Biochemist: The target is bacterial 7,8-dihydroneopterin aldolase: MTQTDISKLDRIVIRDLLVRGVVGVNAEERLNRQDILINVTLWVDLRPASASDDIADTANYRTITKALIAHVEDAAPRLVERLALDLVRLCFEKEARVQAVELTVEKPGALRFARSVGVTLYRERKELLTW

The starting nanobody, numbered sequentially like the target, is: DVQLQASGGGSVQAGGSLRLSCVASQNISSMFSVGWYRQVPGSQRERVALITSVRINYAGSVEGRFTISRDNAKNSIYLQMNNLKPEDSAVYYCRARDFDIYWGQGTQVTVSS

The predicted pose of the binder on its target:
């Protein structure tokens, strides 16, 4: 099996996906939805789709986006780290062509004097069972 | 267009058990999530347990006492409720979600001291 060279893959970007959900440990955060800002980069070989002009040959970012929105709205995790990991797993699960994911979850306005606080995860499909 | 039928509610004494069932009118294996919510009069529905493709999520107040499961062959979702407490008394609703949210009719659970 040939090891995939991520540096030679193309990228699909989902930028500034804004969803309201529950995340956090304090009492106010547990009871109230807040804005959650998500940025995703998906590493995918886009050459087949570019040649065929066929949606079956690419990663369906619409399906991924729908799954991310539903999870943010429903999951109510305590930590942004757990939310981010769940969202990364959803990206891999919804599209087999995706070989790597970088995903940022931010809570805008959650800290005094900061525009946002959040986490960025980078994960590769070949490591899926270890994380 | 997905219909959900919840059943299995009833009255029990504290410490008792109940098992709720929910049957869907069509295949639910592709749903983003399936689960159970509950509502006390005057309050909003709250999540009790939710199955997604990546996690099973429980409300903190029921963790360790309730177990959600699904049977895709029967298009069914179950909630096993053990060690019931009076504060678990509510109307329980099953829920399935893709882009749309589908709610079942509620089933009453009443736990007496």
């Amino acid at each position: 099996m040939t090891q995939t060279d991520i540096s030679k893959l193309d990228r699909i970007v989902i930028r500034d996906l804004l969803v309201r959900g529950v995340v956090g440990v304090n009492a106010e955060e547990r009871l109230n939805r807040q804005d959650i800002l998500i940025n995703v980069t998906l590493w995918v070989d886009l050459r087949p789709a570019s040649a065929s002009d066929d949606i079956a040959d690419t990663a369906n970012y619409r399906t991924i986006t729908k799954a991310l929105i539903a999870h943010v709205e429903d999951a109510a995790p305590r930590l942004v780290e757990r939310l981010a990991l769940d969202l990364v797993r959803l990206c891999f699960e919804k599209e087999a062509r995706v070989q790597a994911v970088e995903l940022t979850v931010e809570k805008p306005g959650a800290l005094r004097f900061a525009r946002s606080v959040g986490v960025t995860l980078y994960r590769e499909r070949k490591e899926l069972l270890t994380w | 267009d997905v219909q959900l039928q919840a059943s299995g509610g009833g009255s029990v004494q504290a410490g008792g058990s109940l098992r709720l069932s929910c049957v869907a009118s069509q295949n639910i294996s592709s749903m983003f999530s399936v689960g159970w919510y509950r509502q006390v009069p005057g309050s909003q529905r709250e999540r009790v347990a939710l199955i997604t493709s990546v996690r099973i999520n429980y409300a903190g107040s029921v963790e360790g006492r309730f177990t959600i499961s699904r049977d895709n062959a029967k298009n069914s979702i179950y909630l096993q409720m053990n060690n019931l407490k009076p504060e678990d008394s509510a109307v329980y609703y099953c829920r399935a979600r893709d882009f749309d949210i589908y709610w079942g009719q509620g089933t009453q659970v009443t736990v007496s001291s």

Structural biologist: All structures and binding outcomes here are computed predictions, not measurements.

Biochemist: What does p.Phe32Asp + p.Phe99Trp do, in the binder's CDR1 and CDR3?

Structural biologist: It is predicted to improve binding and becomes the parent for further swaps. Asp32 keeps phenylalanine's contacts with target Lys66, Ala67 and Ala70, and its carboxylate adds salt bridges to Lys66 and Lys94. Binder Trp99 rests on target Lys66 as Phe99 did. Elsewhere, binder Ser53 loses its hydrogen bond to target Glu93. Neither swap can take sole credit.

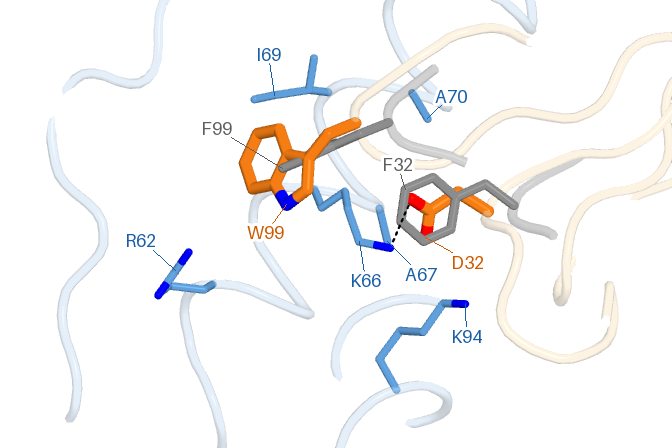
The p.Phe32Asp + p.Phe99Trp swaps, with old side chains gray, new ones orange, and target residues including Lys66 and Lys94 blue. The close-ups each come from a single predicted structure, whose polar contacts are dashed; only those that persist from model to model count as bonds in the text.

Biochemist: What about p.Ser53Ala + p.Arg97Leu, in CDR2 and CDR3?

Structural biologist: That ranks far worse, so the parent stays. The variant cannot be placed reliably on the target. In the parent, Ser53 only grazes the surface, while Arg97 forms salt bridges with target Glu73 and Asp74. Leucine cannot pair with those acids, which may explain the drop.

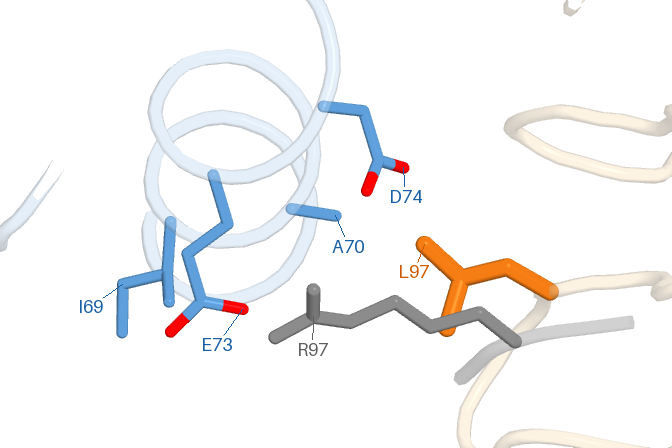
The p.Arg97Leu swap beside target Ala70, Glu73 and Asp74.

Biochemist: And p.Ser33Lys + p.Leu50Ile, in CDR1 and CDR2?

Structural biologist: The modelled interaction gets much weaker, and both swaps are dropped. No dependable pose emerges. The parent's Leu50 lies against target Asp74, which its Ser33 just brushes. Lysine's charge should suit an acid, but its length, or isoleucine's branching, may not fit here.

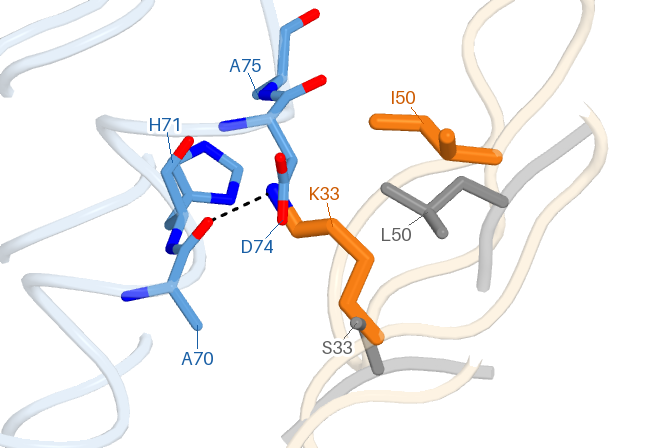
The p.Ser33Lys + p.Leu50Ile swaps near target His71, Asp74 and Ala75.

Biochemist: How does p.Asp32Phe + p.Arg55Ser fare, in those same loops?

Structural biologist: It ranks better and becomes the parent. The restored Phe32 gives up the salt bridges but lies against target Lys66, Ala67, Ala70 and Lys94. Binder Arg55 paired with target Asp86, yet sat near the positive Arg82 and Arg89. Serine makes little contact, so relief of repulsion may contribute. Binder Thr52 also meets target His71, and binder Ser53 regains its hydrogen bond.

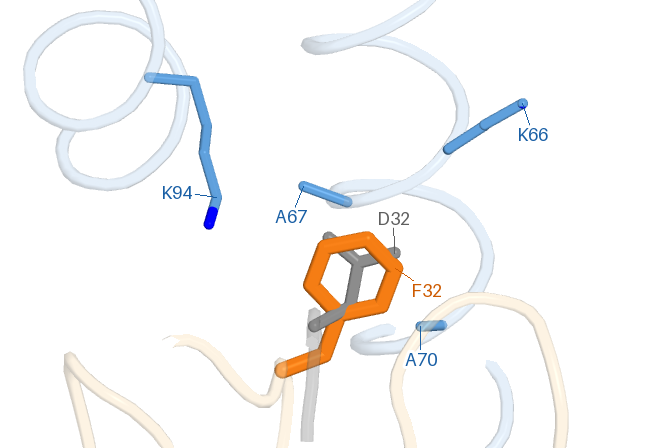
The p.Asp32Phe swap with target Lys66, Ala67, Ala70 and Lys94.

Biochemist: What happens with p.Val54Ile + p.Arg97Tyr, in CDR2 and CDR3?

Structural biologist: It is predicted to impair binding severely, so the parent stands. There is no trustworthy pose to inspect. The parent's Val54 nestles against target Asp86, Arg89 and Leu90, where isoleucine might crowd. Tyrosine also lacks the charge that binder Arg97 offers target Glu73 and Asp74. Either could be responsible.

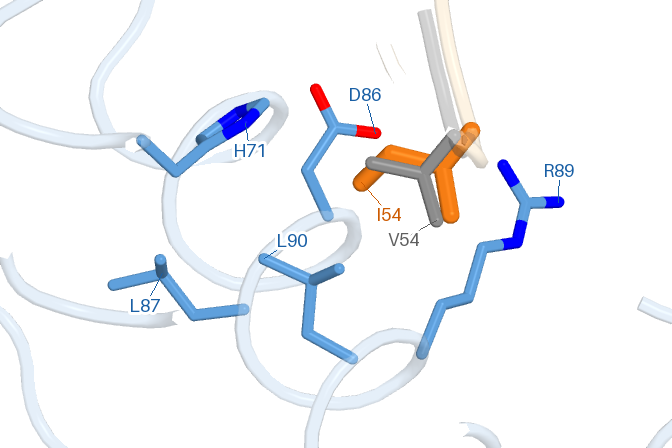
The p.Val54Ile swap overlaid on the parent's pose, near target Asp86, Arg89 and Leu90.

Biochemist: And p.Leu50Gly + p.Asn57Thr, both in CDR2?

Structural biologist: This variant ranks far worse and is set aside. Binder Thr57 keeps asparagine's contact with target Ala75 and adds a hydrogen bond to its backbone. Binder Gly50, however, loses leucine's packing against target Asp74. Since hydrogen bonds also appear elsewhere, I suspect the missing side chain or glycine's flexibility.

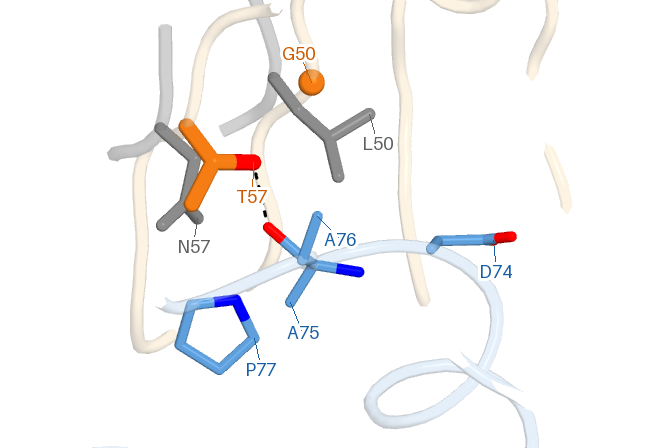
The p.Leu50Gly + p.Asn57Thr swaps beside target Asp74 and Ala75.

Biochemist: What of p.Ser30Asp + p.Trp99Phe, in CDR1 and CDR3?

Structural biologist: It ranks about the same, and the parent is kept. Binder position 30 only skims target Lys94 as either serine or aspartate. Binder Phe99 still meets target Lys66 but loses tryptophan's contact with Ile69, suggesting that the larger ring is not essential.

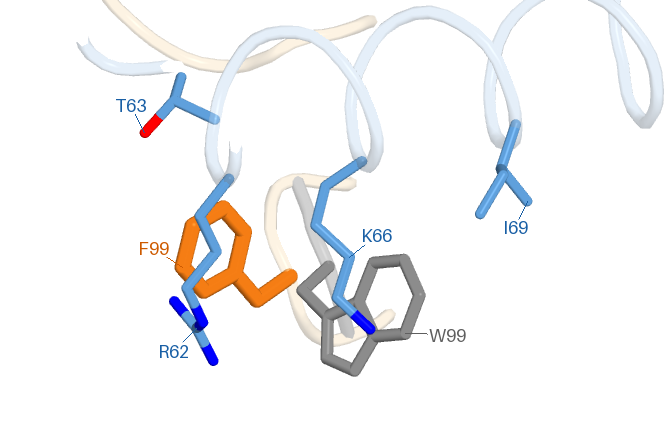
The p.Trp99Phe swap near target Lys66 and Ile69.

Biochemist: How about p.Phe32Asp + p.Arg97Asp?

Structural biologist: The modelled interaction gets far weaker, and neither swap is kept. No pose is convincing. Binder Asp32 was tolerated earlier, which points toward position 97, where a negative charge replaces the arginine facing target Glu73 and Asp74. Attraction probably turns into repulsion.

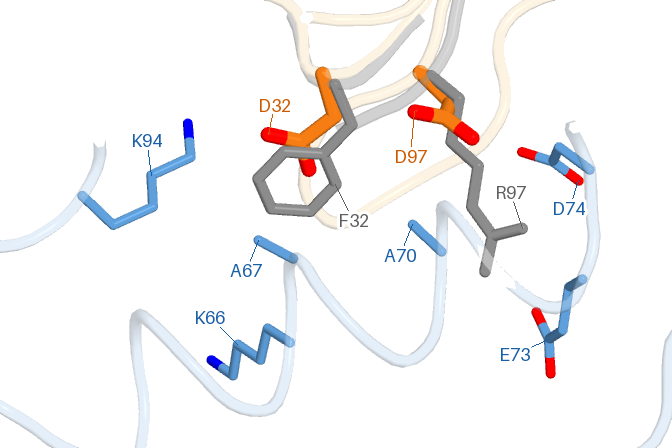
The p.Phe32Asp + p.Arg97Asp swaps overlaid on the parent's pose, with target Lys66, Glu73, Asp74 and Lys94.

Biochemist: What does p.Thr52Asn + p.Val54Tyr do in CDR2?

Structural biologist: It ranks far worse, leaving the parent in place. Binder position 52 trades contact with target His71 for Ala75. Binder Tyr54 keeps valine's contacts and adds a hydrogen bond to target Glu93, while binder Ser53 loses its own bond to that acid. The bulky ring may disturb the loop's seating, though the contacts alone don't explain so large a drop.

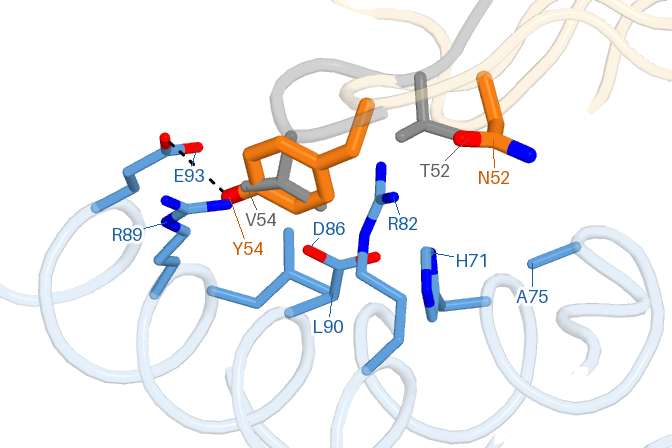
The p.Thr52Asn + p.Val54Tyr swaps among target His71, Ala75, Leu90 and Glu93.

Biochemist: And p.Leu50Ile + p.Ser55Arg?

Structural biologist: That pair is predicted to impair binding greatly and is discarded. Binder Ile50 hardly reaches target Asp74, where leucine packed. Binder Arg55 recovers the salt bridge to target Asp86 but again brings positive charge near Arg82. Lost packing and repulsion are both plausible causes.

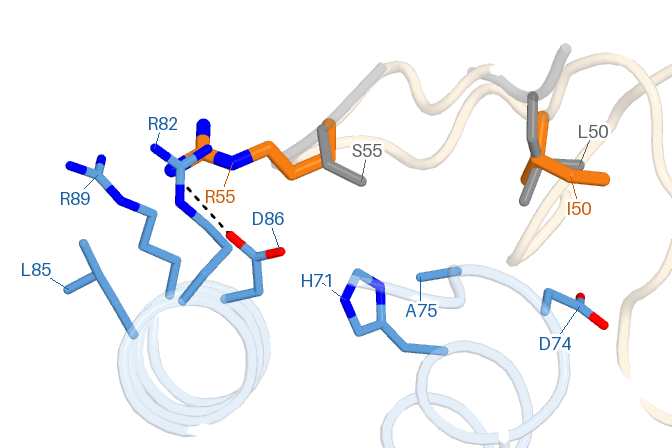
The p.Leu50Ile + p.Ser55Arg swaps with target Asp74, Arg82 and Asp86.

Biochemist: What comes of p.Ser53Ala + p.Ser55Gly?

Structural biologist: It ranks worse, so both serines stay. Without a hydroxyl, binder Ala53 loses the hydrogen bond to target Glu93, and binder Gly55 loses even serine's light contact. Binder Thr52 and Asn57 also let go of target His71 and Ala75, suggesting a looser CDR2.

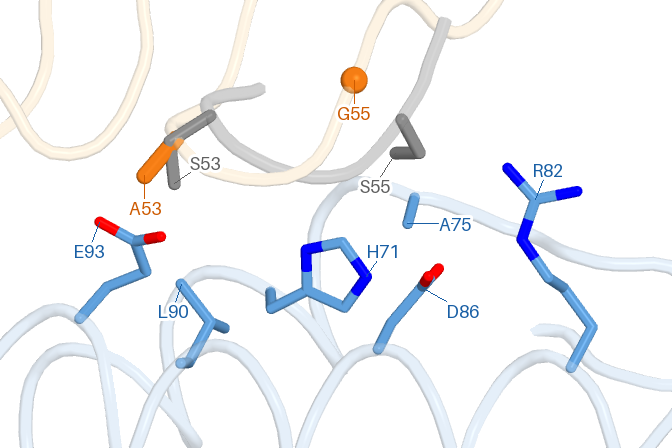
The p.Ser53Ala + p.Ser55Gly swaps near target His71, Arg82 and Glu93.

Biochemist: How about p.Ser55Tyr + p.Asn57Phe?

Structural biologist: The modelled interaction gets stronger, making this the parent. Where serine scarcely touched, binder Tyr55 lies against target Ala75, Pro77 and Arg82. Binder Phe57 extends asparagine's contact with target Ala75 to Ala76. The rings plausibly cover this nonpolar stretch without adding charge. Binder Ser33 and framework Arg47 also gain hydrogen bonds to target Asp74.

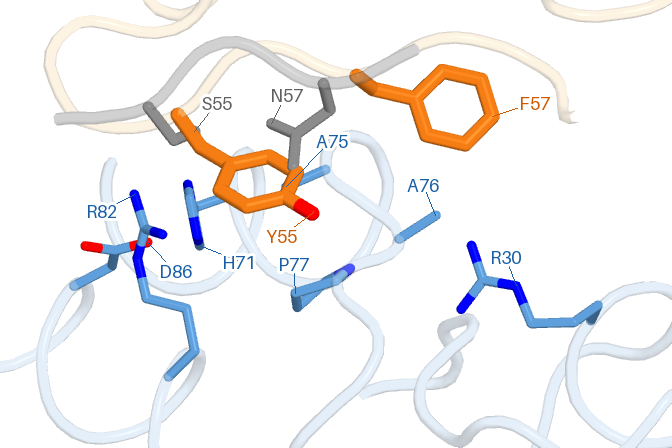
The p.Ser55Tyr + p.Asn57Phe swaps with target Ala75, Ala76, Pro77 and Arg82.

Biochemist: And p.Ser30Asn + p.Phe32Asp, in CDR1?

Structural biologist: Predicted binding is essentially unchanged, and the parent remains. Binder Asn30 just grazes target Lys94, where serine made no lasting contact. Binder Asp32 again forms salt bridges with target Lys66 and Lys94. These may simply offset the lost ring and the cost of stripping water from the charges.

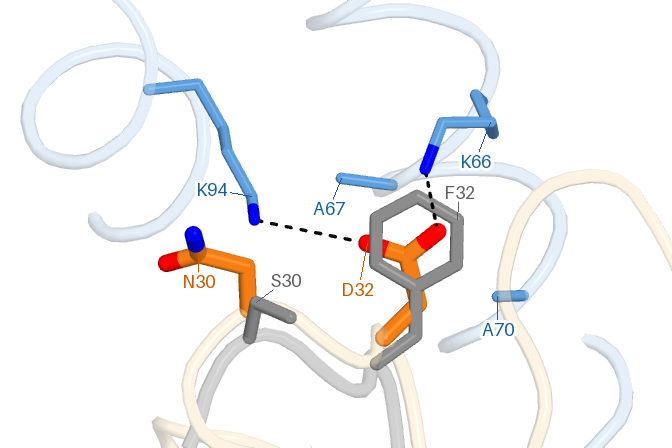
The p.Ser30Asn + p.Phe32Asp swaps beside target Lys66 and Lys94.

Biochemist: What happens with p.Phe32Tyr + p.Ser53Ile?

Structural biologist: It ranks far worse and is not carried forward. Its placement is too uncertain to give contacts. Tyrosine only adds a hydroxyl to binder Phe32, whereas isoleucine adds bulk and cannot make binder Ser53's hydrogen bond to target Glu93, so it seems the likelier cause.

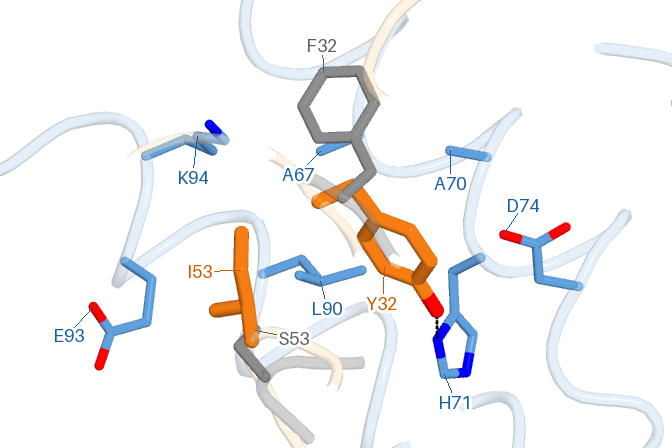
The p.Phe32Tyr + p.Ser53Ile swaps near target Ala70, Glu93 and Lys94.

Biochemist: And p.Phe32Tyr + p.Tyr55Phe?

Structural biologist: It ranks level with the parent, which stays. Both rings keep their predecessors' contacts, so binder position 55 appears to rely on its ring more than its hydroxyl. Tolerance of Tyr32 here also strengthens the suspicion of Ile53 in the previous variant.

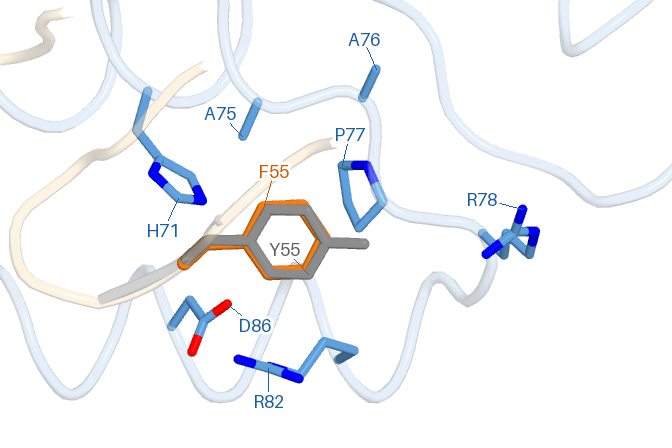
The p.Tyr55Phe swap with target Ala75, Pro77 and Arg82.

Biochemist: Which design ranks best overall?

Structural biologist: The one carrying p.Arg55Tyr + p.Asn57Phe + p.Phe99Trp. It ranks far better than the start, with a confidently predicted interface: DVQLQASGGGSVQAGGSLRLSCVASQNISSMFSVGWYRQVPGSQRERVALITSVYIFYAGSVEGRFTISRDNAKNSIYLQMNNLKPEDSAVYYCRARDWDIYWGQGTQVTVSS

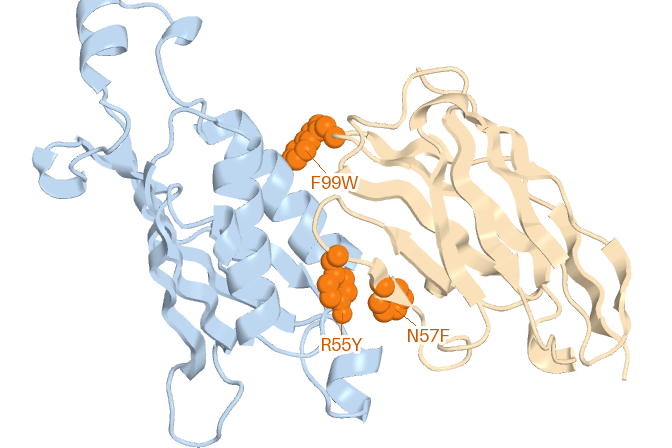
The final complex, with the target pale blue, the binder pale orange and side chains that differ from the start as orange spheres.

Biochemist: So what does this target want from a binder?

Structural biologist: The predictions favor positive charge facing the target's acidic helix, with binder Arg95 and Arg97 pairing with target Asp74, and Arg97 also reaching Glu73. Binder Ser33, Arg47 and Leu50 complete that patch. In CDR2, they favor Thr52 against target His71, a small hydrogen-bonding Ser53 at target Glu93, a compact Val54 by target Leu90, and aromatic rings at 55 and 57 over target Ala75 to Pro77. Binder position 32 accepts phenylalanine, tyrosine or aspartate, and 99 accepts phenylalanine or tryptophan.

They disfavor arginine at binder position 55, near target Arg82, and every variant replacing binder Leu50, Thr52, Ser53, Val54 or Arg97 ranks worse. Because the swaps come in pairs, these preferences are inferences, best supported where different replacements agree, as at 50, 53 and 97.